# Substitutions in an antibody Fv against a DUF1330 domain protein

A loop histidine, able both to stack against side chains and to form hydrogen bonds, was the most distinctive residue of this site. The target was a DUF1330 domain-containing protein from Ignavibacteria, possibly a single domain of it.

Target sequence: MYKALFFLHKTNEENFEEHFKQFTLKYIGEVIGEKIIAGKVESNLLLEQKYNLFCEVSVENKDEWDKLMNSPAGKKLNEDLSDFHQFITVIFINYDEKL

Starting Fv: VH: EVQLVESGGGLVQPGGSLRLSCAASGFNVDDYLIHWVRQAPGKGLEWVASILRRMVMIYYADSVKGRFTISADTSKNTAYLQMNSLRAEDTAVYYCARQVVFTIDLNTYWGQGTLVTVSS VL: DIQMTQSPSSLSASVGDRVTITCRASQSIYNLVAWYQQKPGKAPKLLIYSASTLDSGVPSRFSGSRSGTDFTLTISSLQPEDFATYYCQQAGIRQWTFGQGTKVEIK

This is the structural model for those sequences.
């Protein structure tokens, strides 16, 4: 199992939360063929919370992620993310690696 | 420590080819946006190409599309710029740079550059 | 494509002067602007990113600001080591765009 985690930052720049909810989530969902549900990030126990919204996608493995991101849907998501990279954190988790 | 070391520059005739290497250490090349930027003698900085392999993001300047190919080799932790059909106007110092993207703390590191001279 | 129009193309100043360099983006790029210093024969050195954040080790006499699509690099009291060429940059993922540069010369 391979995961991509998307965190939208807290920011004073207008329209990013609404854009993420209206467009970015839709594009993420089109990549994996599923409707994506976002959650509000409620707390970070140790430090000032820098994140506002969160969503995740899971795919079978890293090769499947690479395939999906090469698709037309993946290219469309990348066009959207490219405009906002300073406001989004992306984290990858590979559950297929032995610990 | 973060390091970027460019290599592969040299003298080449018009129409020729070169492959530049950007050897990375202290980080995984797949997880950062790697750029090639060139500077012709006495001129400003010109962005050439970029790759973020983890996201399957690859972009080129219009001036090099179809002639140059950017890539990364995970096993060698190295990015490459394959330059084909070289022209005199491609003569420049070529830098690679690492941009941190998709996180809170953004920064950029530059290599020292490698000289490419396209001359008959 | 996003253009970065930088001015002036050159300026002459004395040690201790306040120097201001401006850059205008052709469209909204939020705070995604960096400023670089370059000396002859050297790679560009990052001074400021995200419009106003100083890179580690950069002297506090350097500052950056933003008003809409207008960006400013300020050197509050010019030092002998600050005579160089300065570039603004739009630091997007799809492309990087540089201003044409400002050469700061000793008067």
């Amino acid at each position: 199992m391979y995961k991509a985690l998307f965190f939208l930052h807290k920011t004073n720049e207008e329209n990013f939360e609404e854009h993420f909810k209206q467009f970015t989530l839709k594009y993420i969902g089109e990549v994996i063929g599923e409707k994506i549900i976002a959650g509000k990030v409620e707390s970070n126990l140790l430090l000032e919370q820098k994140y506002n919204l969160f969503c995740e996608v899971s795919v079978e493995n890293k090769d499947e992620w690479d395939k999906l991101m090469n698709s037309p849907a993946g290219k469309k998501l990348n066009e959207d993310l490219s405009d906002f990279h300073q406001f989004i954190t992306v984290i990858f988790i590979n559950y297929d690696e032995k610990l | 420590e973060v390091q970027l070391v460019e290599s592969g520059g040299g003298l080449v005739q018009p129409g020729g080819s070169l492959r530049l290497s950007c050897a990375a250490s202290g980080f995984n090349v797949d997880d950062y946006l790697i750029h090639w930027v060139r500077q012709a003698p006495g001129k400003g900085l010109e962005w050439v190409a970029s790759i973020l392999r983890r996201m399957v993001m690859i972009y080129y300047a219009d001036s090099v599309k179809g002639r140059f190919t950017i890539s990364a080799d995970t096993s060698k932790n190295t990015a490459y710029l394959q330059m084909n059909s070289l022209r005199a106007e491609d003569t420049a110092v070529y830098y690679c740079a690492r941009q941190v993207v998709f996180t809170i703390d953004l920064n950029t590191y530059w290599g020292q550059g490698t000289l490419v001279t396209v001359s008959s | 494509d996003i253009q970065m129009t930088q001015s002036p193309s050159s300026l002459s100043a004395s040690v201790g002067d306040r120097v201001t360099i401006t850059c205008r983006a052709s469209q909204s790029i939020y705070n995604l602007v960096a400023w670089y210093q370059q000396k002859p024969g050297k790679a560009p050195k990052l001074l400021i990113y995200s419009a106003s954040t100083l890179d580690s080790g950069v002297p506090s006499r350097f500052s950056g600001s933003r008003s809409g699509t207008d960006f400013t690099l300020t050197i509050s009291s010019l030092q002998p080591e600050d005579f160089a060429t300065y570039y603004c940059q739009q630091a997007g993922i799809r492309q990087w765009t540089f201003g044409q540069g400002t050469k700061v010369e000793i008067k």

All structures and binding outcomes here were computed, not measured. Numbering runs sequentially along each chain. Binder residues are marked VH or VL, and unmarked residues are the target's.

## Glutamine at VH 56, tyrosine at VL 93

This mutant put glutamine in place of VH Val56, which contacted Met69 and Asn78, and tyrosine in place of VL Ile93, which lay against Ser82 and His85. It came out far behind in the prediction. The glutamine hydrogen-bonded to Asp66 but lost the backbone bond to Asn78, and the tyrosine only grazed the target. Either loss could have mattered.

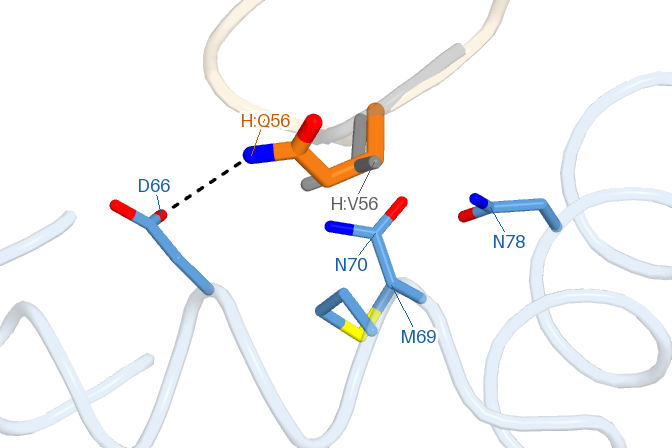
VH Val56 (gray) and its replacement glutamine (orange), with target Asp66, Met69, Asn70 and Asn78 (blue). Throughout, dashed lines are the polar contacts of just the one model drawn; a bond that most other predictions lack is treated as absent in the text.

## Serine at VH 57 and VL 32

Serines went in place of VH Met57, which rested on Asn78, and VL Leu32, which covered His85 and Gln86. The predicted effect was strongly negative. The VH serine hydrogen-bonded to Asn78, which probably could not repay the packing lost across both positions.

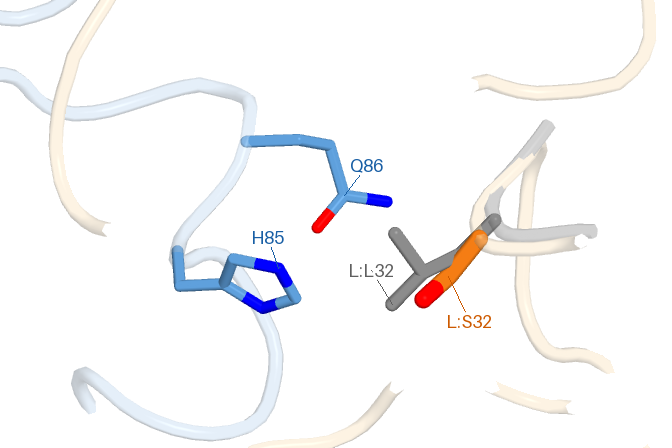
Serine in place of VL Leu32, beside His85 and Gln86.

## Glycine at VL 32, serine at VL 91

Glycine stood in place of VL Leu32, the neighbor of His85 and Gln86, and serine in place of VL Ala91, whose backbone bonded to His85. The mutant came out ahead in the prediction and became the baseline. Both new residues made little contact, but the VL Ile29 backbone gained a bond to Gln86, perhaps because the trimmed loop could settle closer.

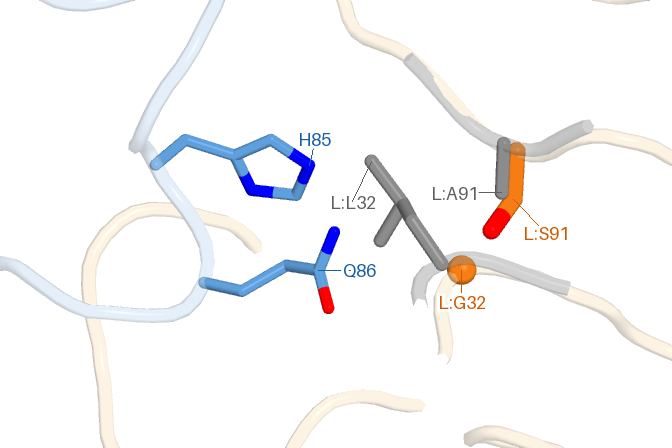
Glycine at VL 32 and serine at VL 91, near His85 and Gln86.

## Leucine at VH 102, asparagine at VL 32

VH Phe102 nestled among Leu81, His85 and Val90, while VL Gly32 brushed Gln86. Leucine and asparagine in their respective places were expected to hurt. The asparagine bonded to His85 and Gln86, but VL Ile29 lost its bond and the leucine missed Leu81, suggesting a less well filled hydrophobic patch.

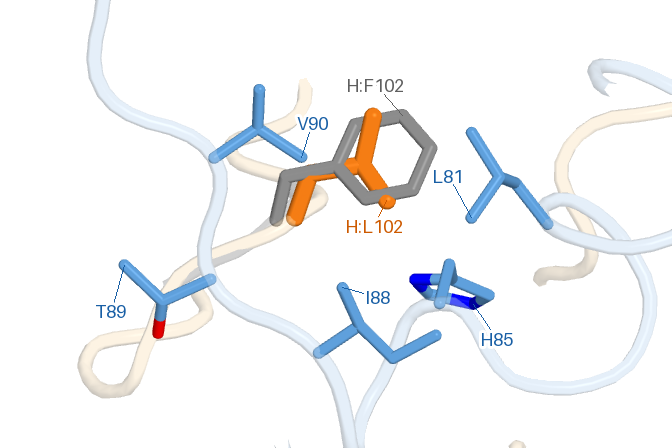
Leucine in place of VH Phe102, with Leu81, His85 and Val90.

## Alanine at VH 55, lysine at VH 59, leucine at VL 31

Alanine went in place of VH Met55, which contacted Asn78 and Phe92, lysine in place of VH Tyr59, bonded to Ser82, and leucine in place of VL Asn31, which skimmed Gln86. This was expected to be a much weaker binder. The complex could not be modelled reliably, so contacts offered no explanation.

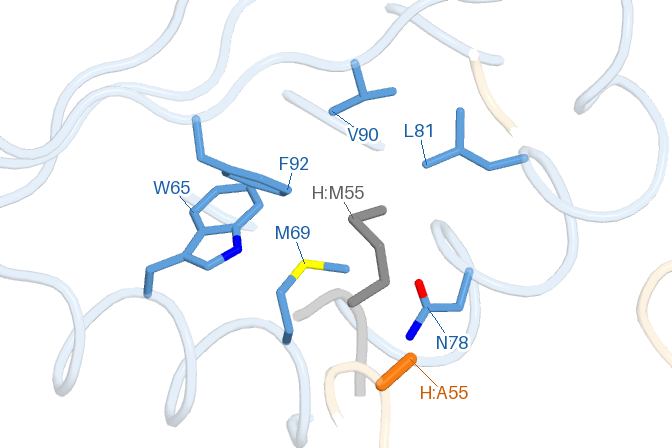
The site of alanine in place of VH Met55, with Trp65, Asn78 and Phe92.

## Leucine at VH 54, isoleucine at VH 56, phenylalanine at VL 91

Leucine stood in place of VH Arg54, which bonded to Tyr2 and Trp65 near the like-charged Lys62. With it came isoleucine in place of VH Val56, on Met69 and Asn78, and phenylalanine in place of VL Ser91, at the edge of His85. The predicted effect was negative. All three packed against the target, but the lost bonds to Tyr2, Trp65 and Asn78 may have outweighed that.

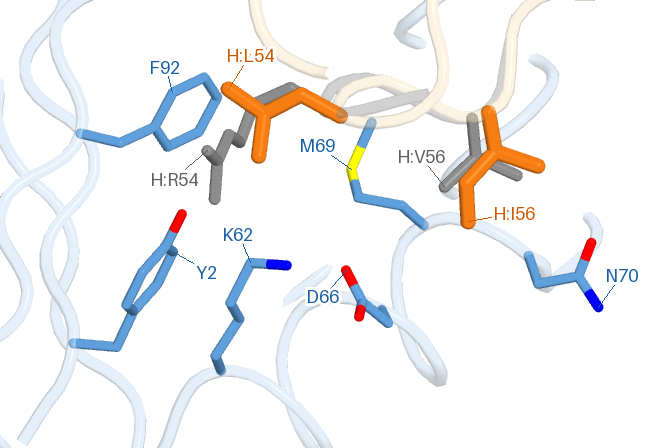
Leucine at VH 54 and isoleucine at VH 56, with Tyr2, Lys62, Met69 and Phe92.

## Tyrosine at VH 101

With tyrosine in place of VH Val101, which leaned on His85, the design fell far behind in the prediction. The tyrosine still met His85 and contacts were added elsewhere, leaving the drop unexplained.

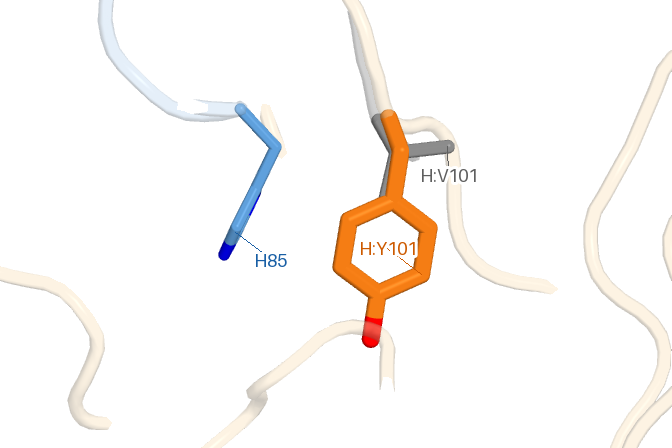
Tyrosine in place of VH Val101, beside His85.

## Proline at VH 103

VH Thr103 lightly touched His9, His85, Gln86, Ile88 and Thr89. Proline in its place was expected to hurt badly. The ring met His9 and Thr89, while VH Ile104 lost its packing. Proline's restricted backbone and missing amide hydrogen may have suited this spot beside a target strand poorly.

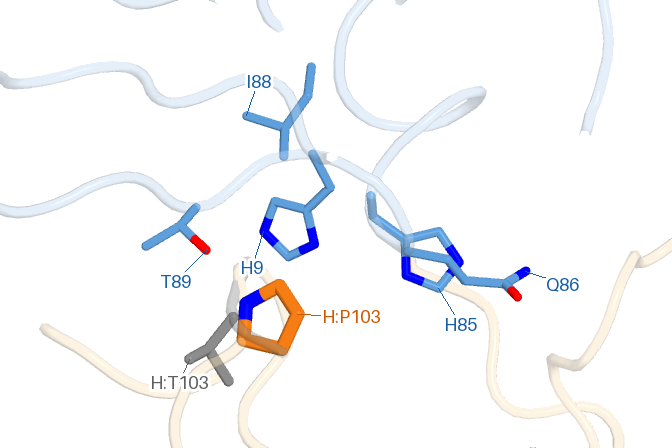
Proline in place of VH Thr103, with His9, Ile88 and Thr89.

## Tryptophan at VH 103

Tryptophan in place of the loosely engaged VH Thr103 came out about level in the prediction and was not kept. It reached Thr89 and Ile91 as VH Ile104 left Tyr51. Bulk was apparently tolerated without being rewarded.

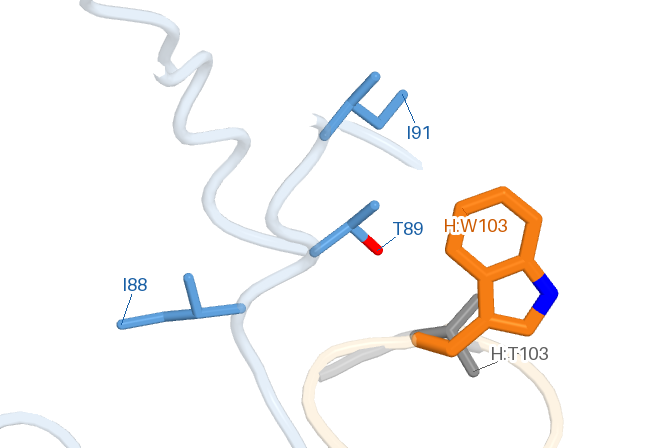
Tryptophan in place of VH Thr103, with Ile88, Thr89 and Ile91.

## Arginine at VH 106

Arginine in place of VH Leu106, which sat against Gln86, was expected to give a weaker binder. It kept that contact and bonded to the Gln86 backbone, but VH Val101 came off His85. The long, charged side chain may have disturbed nearby packing.

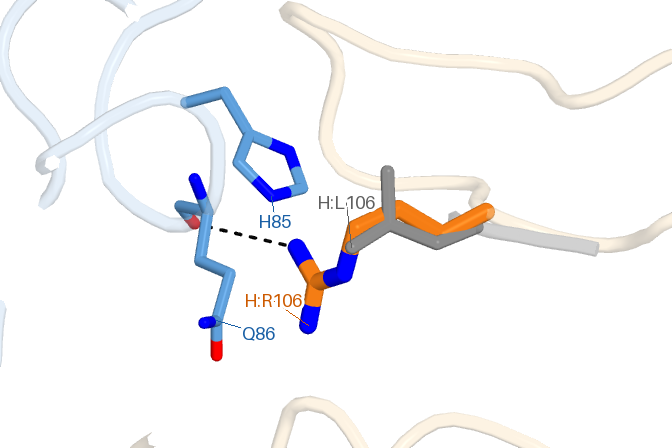
Arginine in place of VH Leu106, near His85 and Gln86.

## Phenylalanine at VL 31 and VL 94

Phenylalanines went in place of VL Asn31, which scarcely reached Gln86, and VL Arg94, which touched Ser82 and formed a salt bridge with Asp83. The predicted effect was sharply negative. The rings met Asp83 and Ser82 respectively, but the salt bridge vanished and VL Tyr30 left Glu13 and Phe87, both plausible costs.

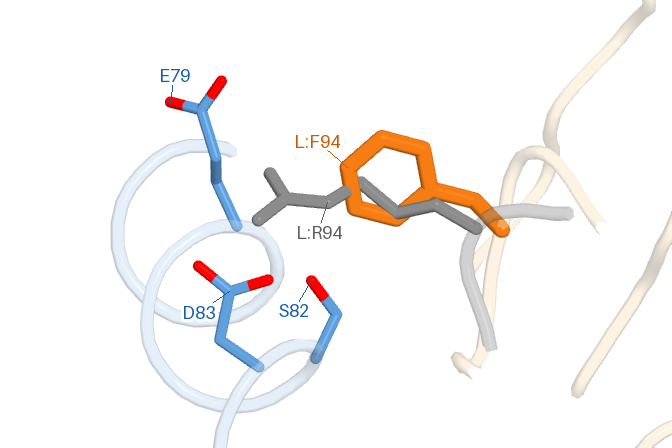
Phenylalanine in place of VL Arg94, with Glu79, Ser82 and Asp83.

## Proline at VH 104

VH Ile104 lay against His9, Lys50 and Tyr51. Proline in its place was expected to help and joined the baseline. It kept only the His9 contact, while VH Phe102 traded its backbone bond with Val90 for one to His85 and gained packing on Ile88. The benefit probably came from reshaping the loop.

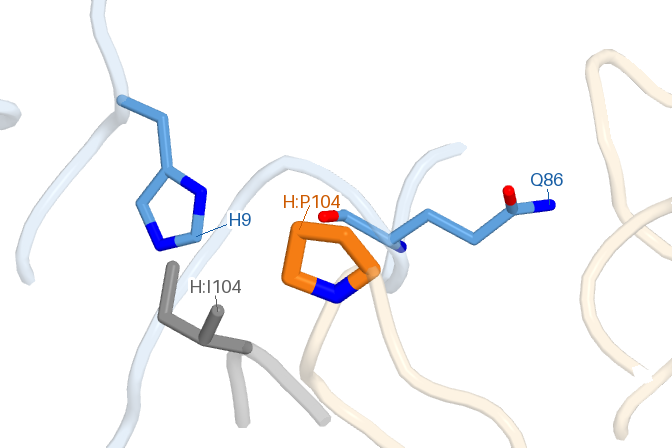
Proline in place of VH Ile104 near His9 and Gln86, with the old binder overlaid on the new pose.

## Serine at VH 30, glutamate at VH 106, proline at VL 94

Serine went in place of VH Asp30, which had no stable contact, glutamate in place of VH Leu106, on Gln86, and proline in place of VL Arg94, then bonded to Glu79, Ser82 and Asp83. The mutant landed far behind in the prediction. The glutamate bonded to His85 and Gln86, but the proline retained only packing on Ser82, again suggesting that the salt bridge mattered.

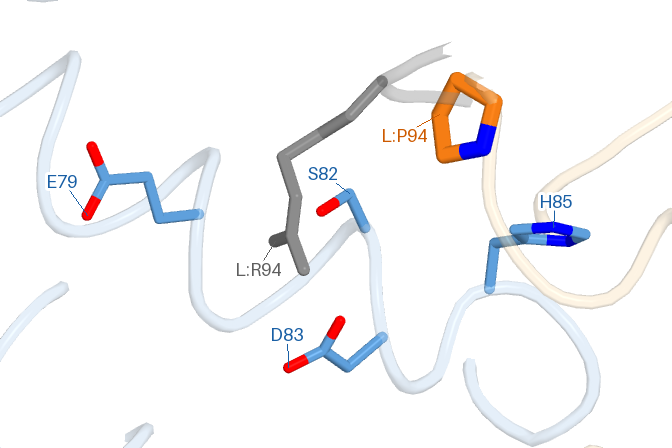
Proline in place of VL Arg94, with Glu79, Ser82, Asp83 and His85.

## Tyrosine at VH 101, glycine at VH 103, threonine at VL 29

This mutant had tyrosine in place of VH Val101, on His85, glycine in place of VH Thr103, which brushed His85, Gln86 and Ile88, and threonine in place of VL Ile29, backbone-bonded to Gln86. The predicted effect was positive, and all three were carried forward. The glycine bonded backbone to backbone with His85 and Ile88, the tyrosine added a backbone bond to His85, and the threonine kept the Gln86 bond. Since this tyrosine had fared badly alone, glycine's flexibility or the intervening proline substitution may have accommodated it.

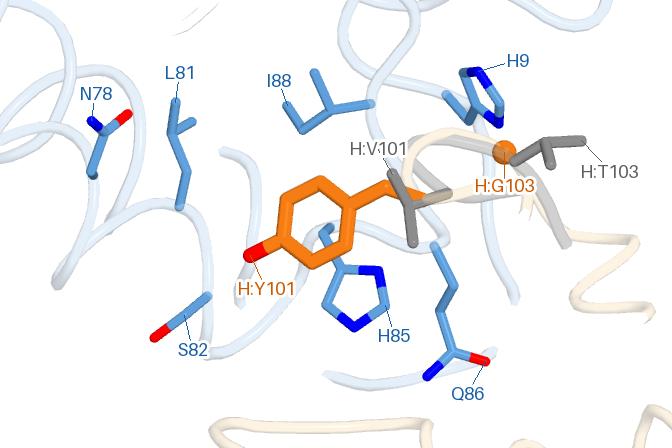
Glycine at VH 103 and tyrosine at VH 101, with Leu81, His85 and Ile88.

## Asparagine at VH 101, tryptophan at VH 102, serine at VH 103

Asparagine stood in place of VH Tyr101, tryptophan in place of VH Phe102, and serine in place of VH Gly103, a stretch that engaged Leu81, His85, Ile88 and Val90. A far weaker binder was expected. No dependable arrangement emerged, so the cause stayed unclear.

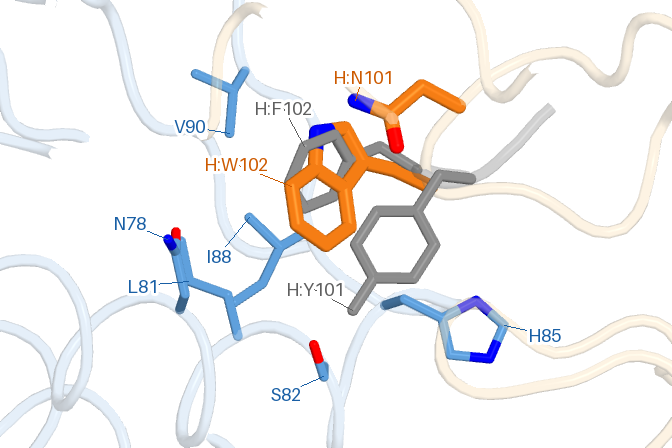
The sites of tryptophan at VH 102 and asparagine at VH 101, with Leu81, His85, Ile88 and Val90.

## Tryptophan at VH 101, arginine at VL 91

Tryptophan went in place of VH Tyr101 and arginine in place of VL Ser91, both by then backbone-bonded to His85. The pair came out behind in the prediction. The tryptophan held His85 and reached Ser82, but the arginine lost its bond and several Gln86 contacts disappeared, possibly through crowding.

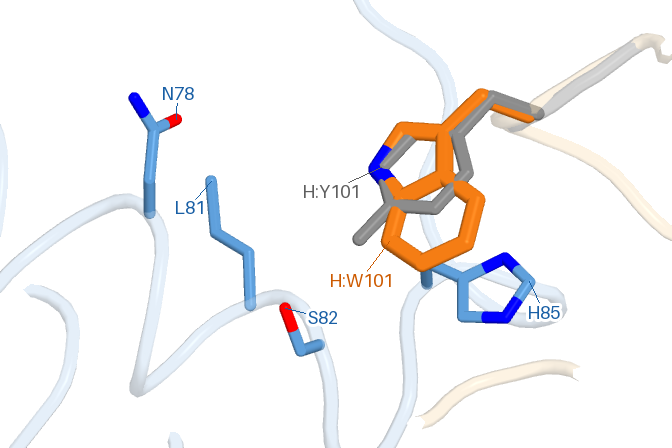
Tryptophan in place of VH Tyr101, with Asn78, Leu81, Ser82 and His85.

## The resulting design and what the predictions favored

The best design came out far ahead of the start in the prediction. It carried VH Tyr101, VH Gly103, VH Pro104, VL Thr29, VL Gly32 and VL Ser91.

Final Fv: VH: EVQLVESGGGLVQPGGSLRLSCAASGFNVDDYLIHWVRQAPGKGLEWVASILRRMVMIYYADSVKGRFTISADTSKNTAYLQMNSLRAEDTAVYYCARQVYFGPDLNTYWGQGTLVTVSS VL: DIQMTQSPSSLSASVGDRVTITCRASQSTYNGVAWYQQKPGKAPKLLIYSASTLDSGVPSRFSGSRSGTDFTLTISSLQPEDFATYYCQQSGIRQWTFGQGTKVEIK

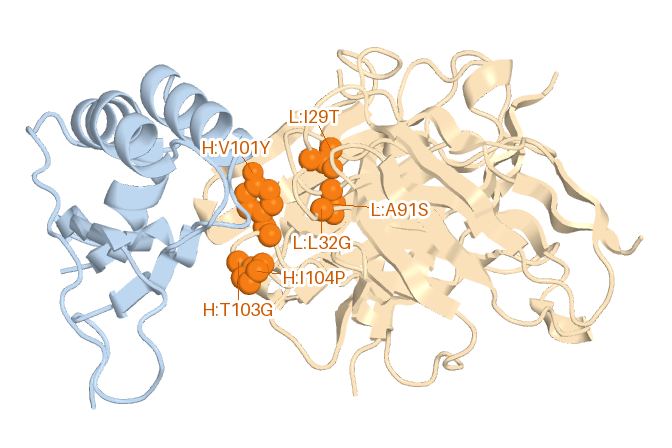
The final complex, with the target pale blue, the binder pale orange and changed side chains as orange spheres.

The predictions favored bringing binder backbone close to His85, Gln86 and Ile88. That went with small residues at VH 103, VL 32 and VL 91 and proline at VH 104, the only gain isolated by a single substitution. Tyrosine at VH 101 was favored only alongside other changes.

Around this core, the preferred design kept aromatic VH Phe102 on Leu81, Ile88 and Val90, aromatic VL Tyr30 on Phe16 and Phe87, and nonpolar side chains at VH 55 to 57 and VH 106. Arginines supplied polar anchors: VH Arg54 to Tyr2, VL Arg66 to Glu13 and VL Arg94 to Asp83.

The predictions disfavored proline at VH 103 and charge at VH 106, along with combinations that replaced VH Phe102, VL Arg94 or the contacting residues from VH 54 to 59. An added side-chain hydrogen bond was no guarantee of better predicted binding.